# Fitting a Nanobody to a Glutaredoxin Family Protein

How does a binder hold a surface that is greasy in one place and polar in the next? The target here is a glutaredoxin family protein from the Parcubacteria group. Glutaredoxins are small proteins best known for thiol-disulfide exchange chemistry. The site combines helix and loop, offering oily side chains to cover, a positive charge nearby, and loop backbone that can hydrogen-bond. A good partner must bury the oily parts without leaving the polar groups unsatisfied.

Everything described here, structures and binding effects alike, is computed; none of it has been measured in a laboratory.

Target sequence: MASVVIYTSPTCHFCHMAKEFFAEHNVEYEERDVASNPEFAREVVERSGQMGVPVVFVTKNGGEEEMVVGFDEARLREVLNIQE

The oily side chains include P38, A41, V44 and V45 on the helices and V34, M51 and V53 in the loops. R42 brings the positive charge, while S36 and Q50 add polar groups.

The binder is a nanobody, a single antibody domain that binds mainly through three loops, CDR1 to CDR3. Its residues are numbered sequentially along the chain.

Starting nanobody: EVQLVESGGGLVQPGGSLRLSCAASGFTFSNYISAWFRQAPGKEREGVSGIESGSGSTYYADSVKGRFTISSDNAKNTVYLQMNSLRPEDTAVYYCARLGFPVVNPLDEDFYPYWGKGTLVTVSS

1. What happens if an aromatic residue in CDR3 becomes a rigid one? The variant is F101P. The model gives no reliable placement for the starting nanobody, so the contacts of F101 are unknown. Computed binding goes down, and the start remains the current lead. The variant has no dependable placement either. Proline lacks phenylalanine's broad ring and stiffens the backbone, and either change could plausibly hurt.

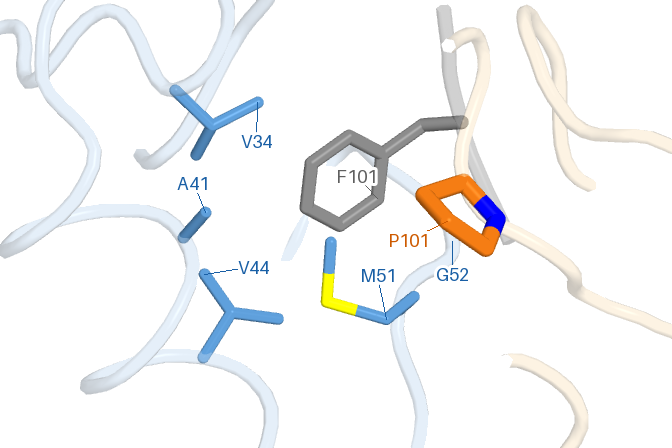
F101P in close-up, with the old side chain gray, the new one orange and target residues V34, A41, V44, M51 and G52 blue. Throughout, dashed lines are the polar contacts of just the one model drawn; the text follows the consensus of the predictions, so the two can differ.

2. Does one extra methyl group in CDR2 matter? S57T keeps the hydroxyl of serine and adds a little bulk. What S57 touches is again unresolved. The replacement is predicted to be harmless, with binding about the same, and it is not carried forward. No trusted contacts appear for T57. The two side chains are chemically similar, which fits so small an effect.

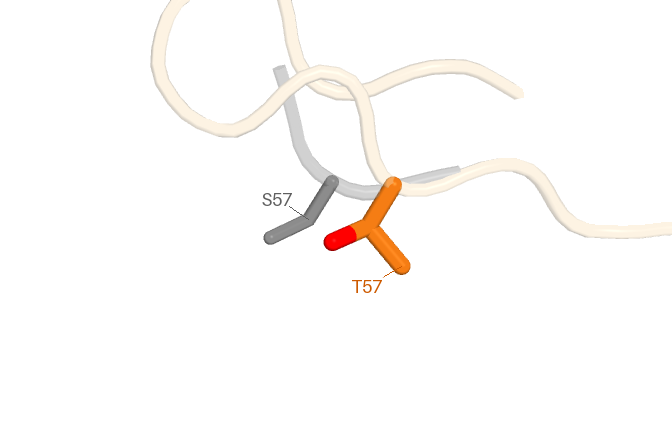
S57T in close-up, with no target residue near enough to be drawn.

3. Near the end of CDR3, can a small polar side chain stand in for a large aromatic one? The variant is Y112N, and the old tyrosine has no reliably modelled contacts. The calculation disfavors it, so the current lead is unchanged. N112 has no trustworthy position to examine. Asparagine gives up the aromatic ring, and that loss of size is a possible reason.

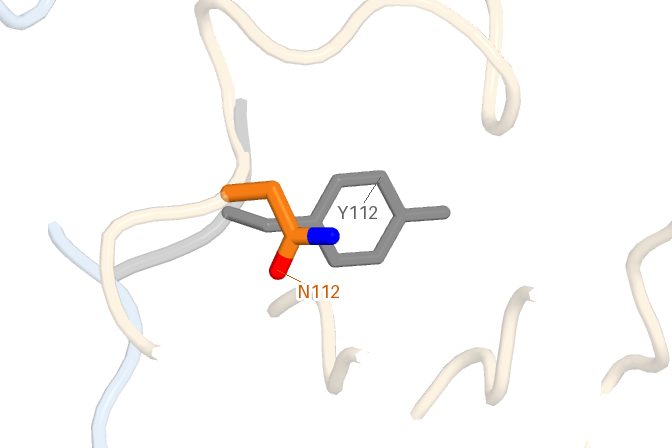
Y112N in close-up, the old binder laid onto the new pose, with no target residue near enough to be drawn.

4. Suppose three aromatic residues of CDR3 are replaced together: F101V + F111I + Y112D. None of the three has a contact that can be trusted in the current lead. The predicted effect is negative, and all three replacements are dropped. The new side chains cannot be placed confidently. The variant loses three rings and gains a negative charge, but nothing here separates one replacement from another.

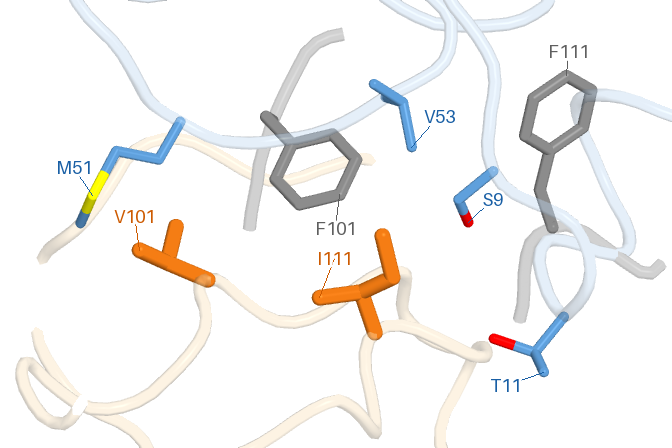
F101V and F111I in close-up, the old binder laid onto the new pose, with target residues S9, T11, M51 and V53.

5. How does the loop respond to R98H + V104I + Y114L? Arginine becomes histidine, valine grows slightly, and tyrosine loses its ring. The old contacts are unknown. Computed binding stays about level, and the current lead is kept. The new contacts are equally unclear. Three small effects, or opposing ones that cancel, would look the same.

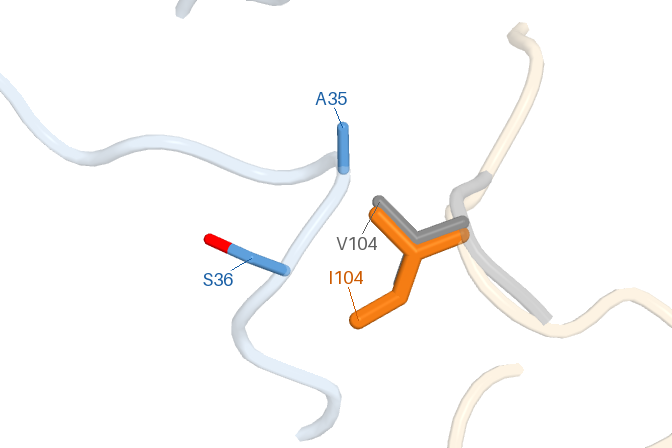
V104I in close-up, with target residues A35 and S36.

6. Would a ring help at the start of CDR3? L99Y trades a compact oily side chain for a larger aromatic one with a hydroxyl. The contacts of L99 are not yet resolved. The replacement is predicted to be harmful, and leucine stays. Without a dependable placement for Y99, the likeliest guess is that tyrosine is too large or too polar for this spot.

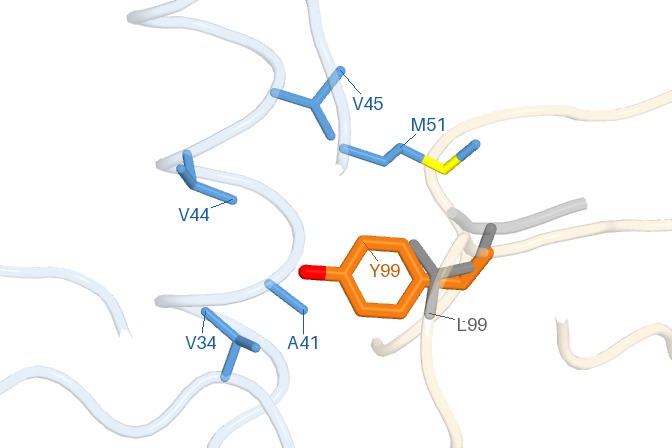
L99Y in close-up, with target residues V34, A41, V44, V45 and M51.

7. Can flexible or branched oily side chains replace aromatic ones in two loops at once? The variant is F29V + F111L + Y114M, with F29 in CDR1 and the others in CDR3. No old contact is reliable. Computed binding goes down, so the current lead still stands. Nor are there new contacts to consult. Each replacement removes a ring, which may matter, though the share of each is unknown.

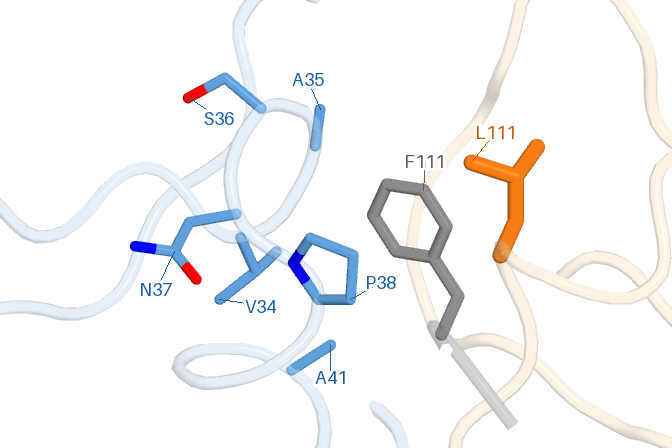
F111L in close-up, with target residues V34, A35, S36, N37, P38 and A41.

8. What if the aromatic character of CDR3 is kept but its polarity shifts? N105D + F111Y + Y112W adds a negative charge, adds a hydroxyl and exchanges one aromatic residue for a larger one. The old residues have no trusted contacts. The predicted effect is strongly positive, and the variant becomes the current lead. A usable placement now emerges. The Y111 side chain hydrogen-bonds to the backbone of A35 and rests against S36, P38 and A41. The backbone of W112 hydrogen-bonds to R42, while D105 has no steady contact. The hydroxyl of Y111 is a plausible contributor, but the three replacements share the credit.

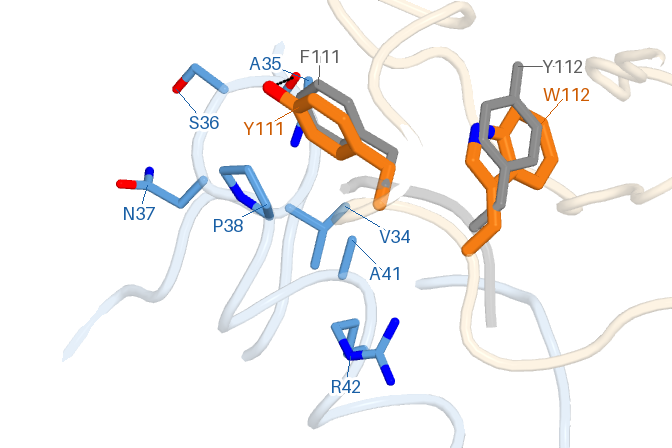
F111Y and Y112W in close-up, with target residues V34, A35, S36, N37, P38, A41 and R42.

9. Does a glycine in CDR3 leave room for a long, charged side chain? The variant is G100R. In the current lead, G100 forms a backbone-to-backbone hydrogen bond with M51. The calculation strongly disfavors the replacement, and glycine is retained. The model no longer settles on a placement. Arginine's bulk probably does not fit where glycine has no side chain at all.

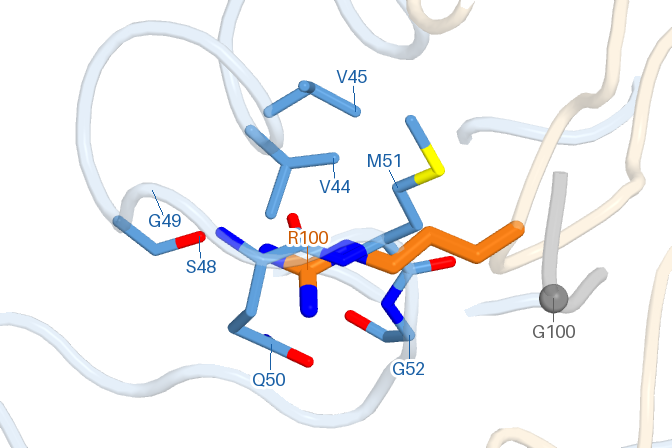
G100R in close-up, the variant laid onto the earlier design's pose, with target residues V44, V45, S48, G49, Q50, M51 and G52.

10. How do F29D + L99G + D108T behave together? F29 lies against M51 and G52, L99 lightly contacts V45 and M51, and D108 just reaches P38. Computed binding goes down sharply, and none of the three is carried forward. Confidence in the placement is lost too. Putting a charge beside M51 and removing the leucine side chain could both hurt, but the combination cannot apportion the damage.

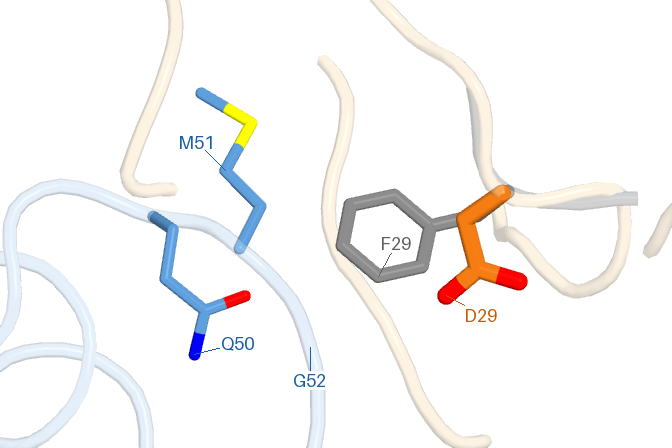
F29D in close-up, the variant laid onto the earlier design's pose, with target residues Q50, M51 and G52.

11. If not a charge, might an aromatic ring suit position 100? G100Y tests this where glycine's backbone pairs with that of M51. The replacement is predicted to be very harmful, and the current lead is unchanged. Y100 has no reliable placement. Arginine and tyrosine differ greatly in chemistry but are both large, so size is the simplest shared explanation.

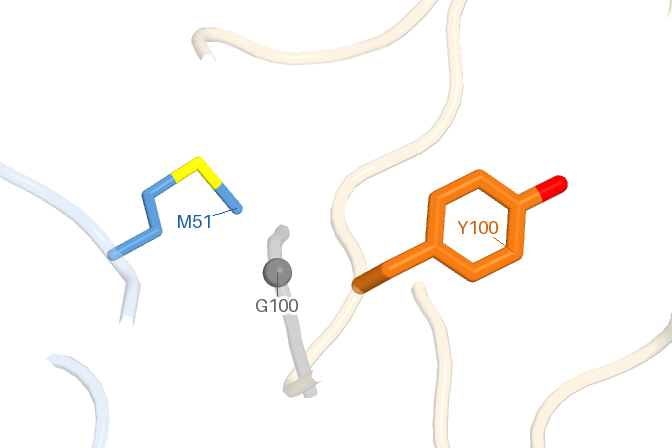
G100Y in close-up, with target residue M51.

12. How much depends on the tyrosine at 111? Y111I keeps an oily side chain but removes both ring and hydroxyl. The old side chain hydrogen-bonds to the backbone of A35 and covers S36, P38 and A41. The predicted effect is strongly negative, so Y111 stays. No confident contacts remain. Isoleucine cannot make that side-chain hydrogen bond, which likely accounts for part of the loss.

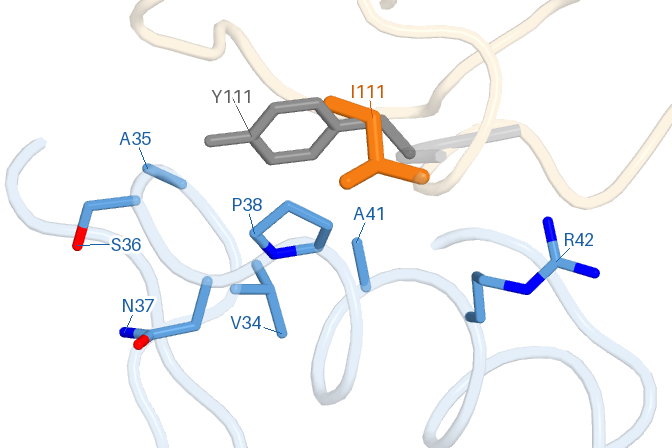
Y111I in close-up, the variant laid onto the earlier design's pose, with target residues V34, A35, S36, N37, P38, A41 and R42.

13. Over in CDR1, what does a single hydroxyl do? F29Y keeps the ring that lies against M51 and G52. The calculation favors the replacement, and this variant is the new current lead. Y29 still covers M51 and G52, and its side chain now hydrogen-bonds to Q50 and to the backbone of M51. The added hydrogen bonds are the probable reason, since the ring's contacts are preserved.

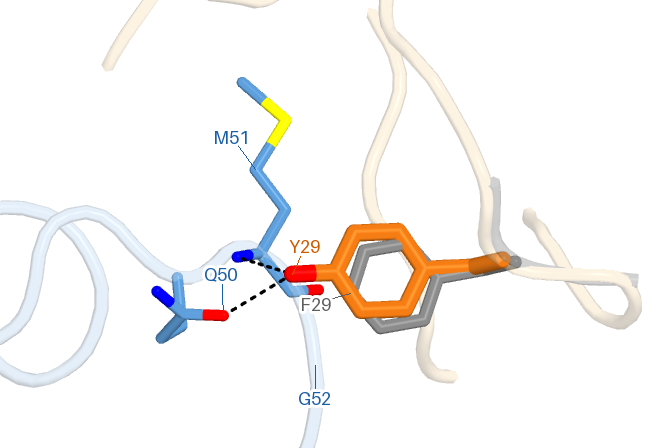
F29Y in close-up, with target residues Q50, M51 and G52.

14. Does S57T behave differently in this new setting? S57 makes no steady contact with the target. Computed binding is about the same, and the current lead keeps its serine. T57 makes no steady contact either. Elsewhere, the Y29 side chain gains a hydrogen bond to the backbone of G52, yet the prediction barely responds. A side chain away from the target would be expected to matter little.

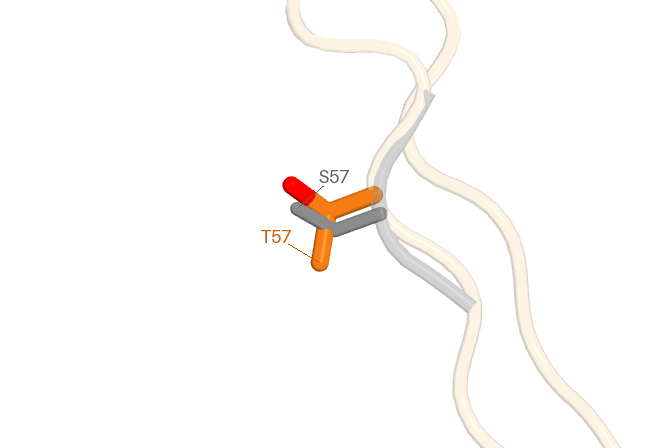
S57T in close-up in the newer setting, with no target residue near enough to be drawn.

15. Leucine and isoleucine contain the same atoms, so are they interchangeable at position 99? In L99I, the old leucine makes only light contact with V45 and M51. The replacement is predicted to be severely harmful, and leucine remains. The variant lacks a trusted placement. Such light contacts do not explain so large a drop; the different branching may disturb the loop's shape.

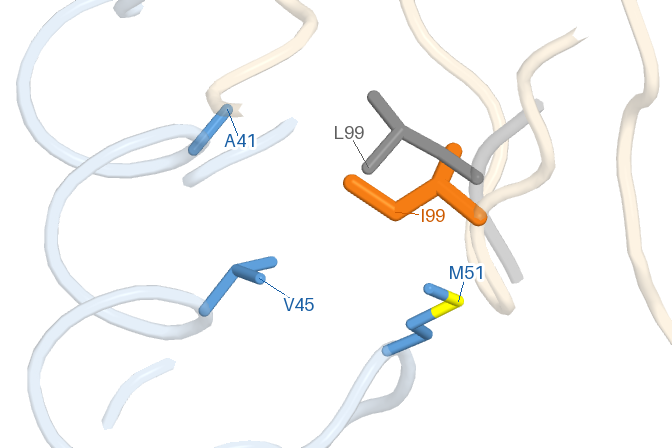
L99I in close-up, with target residues A41, V45 and M51.

16. Can three conservative replacements be made at once? V103I + D110E + Y111F adds a carbon at each of the first two positions and removes a hydroxyl at the third. V103 lightly contacts V34 and A35. D110 sits against P38, and its backbone hydrogen-bonds to R42. The Y111 side chain hydrogen-bonds to the backbone of A35 and covers A35, P38 and A41. Computed binding falls steeply, and the current lead holds. No dependable contacts survive. Losing the hydroxyl of Y111 is one plausible cause, but the other replacements may contribute.

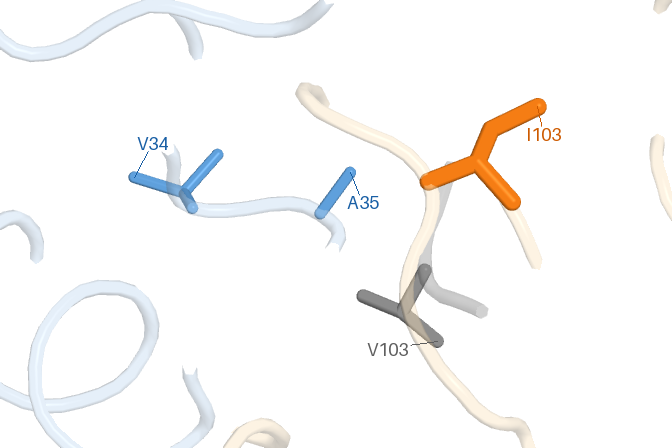
V103I in close-up, the variant laid onto the earlier design's pose, with target residues V34 and A35.

17. What happens when an oily residue beside the A35 loop becomes negatively charged? The variant is V104D. V104 shares a backbone-to-backbone hydrogen bond with A35 and lies against A35 and S36. The replacement is predicted to be helpful, and D104 joins the current lead. Its listed contacts are the same as before, so they do not explain the gain. Aspartate may suit the polar S36 better than valine does, but that is only a guess.

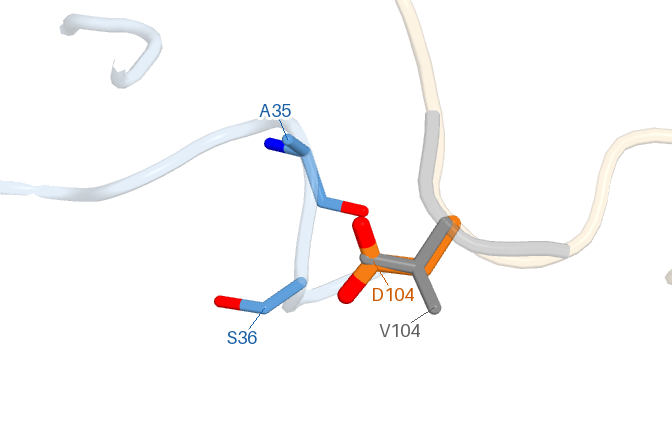
V104D in close-up, with target residues A35 and S36.

The best design overall is this variant, which carries F29Y, V104D, N105D, F111Y and Y112W relative to the start. Its predicted binding is far better than the start's, and its modelled interface is moderately confident.

Final nanobody: EVQLVESGGGLVQPGGSLRLSCAASGFTYSNYISAWFRQAPGKEREGVSGIESGSGSTYYADSVKGRFTISSDNAKNTVYLQMNSLRPEDTAVYYCARLGFPVDDPLDEDYWPYWGKGTLVTVSS

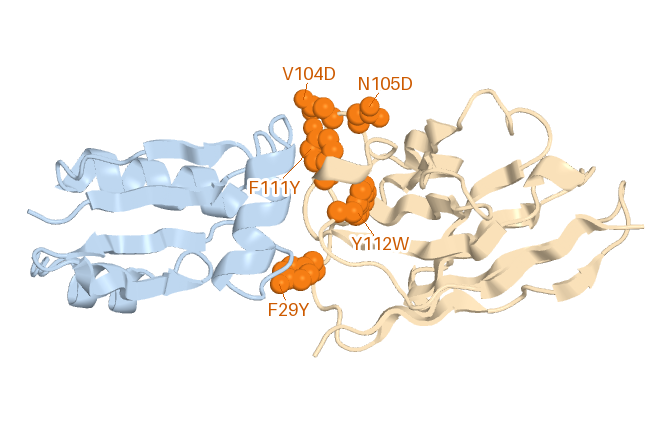
The whole final complex, with the target pale blue, the binder pale orange and the side chains that differ from the start shown as orange spheres.

What, then, does this target want from a binder? The predictions favor a CDR3 that combines oily cover with well-placed polar groups. In the final model, F101 lies among V34, A41, V44, M51, G52 and V53. Keeping a large aromatic residue there is favored: proline scores poorly alone, and valine does so in company.

Position 111 favors tyrosine, which can cover P38 and A41 while its side chain hydrogen-bonds to the backbone of A35. Isoleucine is strongly disfavored on its own. Phenylalanine also fares badly, but only alongside other replacements. In CDR1, position 29 likewise favors tyrosine, for its ring over M51 and G52 and its hydrogen bonds around Q50.

Position 100 favors glycine, whose backbone pairs with M51; both large replacements are strongly disfavored. Position 99 favors leucine, even over isoleucine, for reasons its light contacts leave open. At position 104, aspartate is favored over valine, again without a clear explanation from contacts. Tryptophan at 112 and aspartate at 105 belong to a successful combination, but their separate value is unknown. D110 is worth keeping for its contact with P38 and its backbone hydrogen bond to R42, although its replacement was never tested alone.

The predictions advise against bulk at position 100, against losing the tyrosine at 111, and against assuming that similar oily side chains are interchangeable. Position 57, away from the target, appears to offer little either way.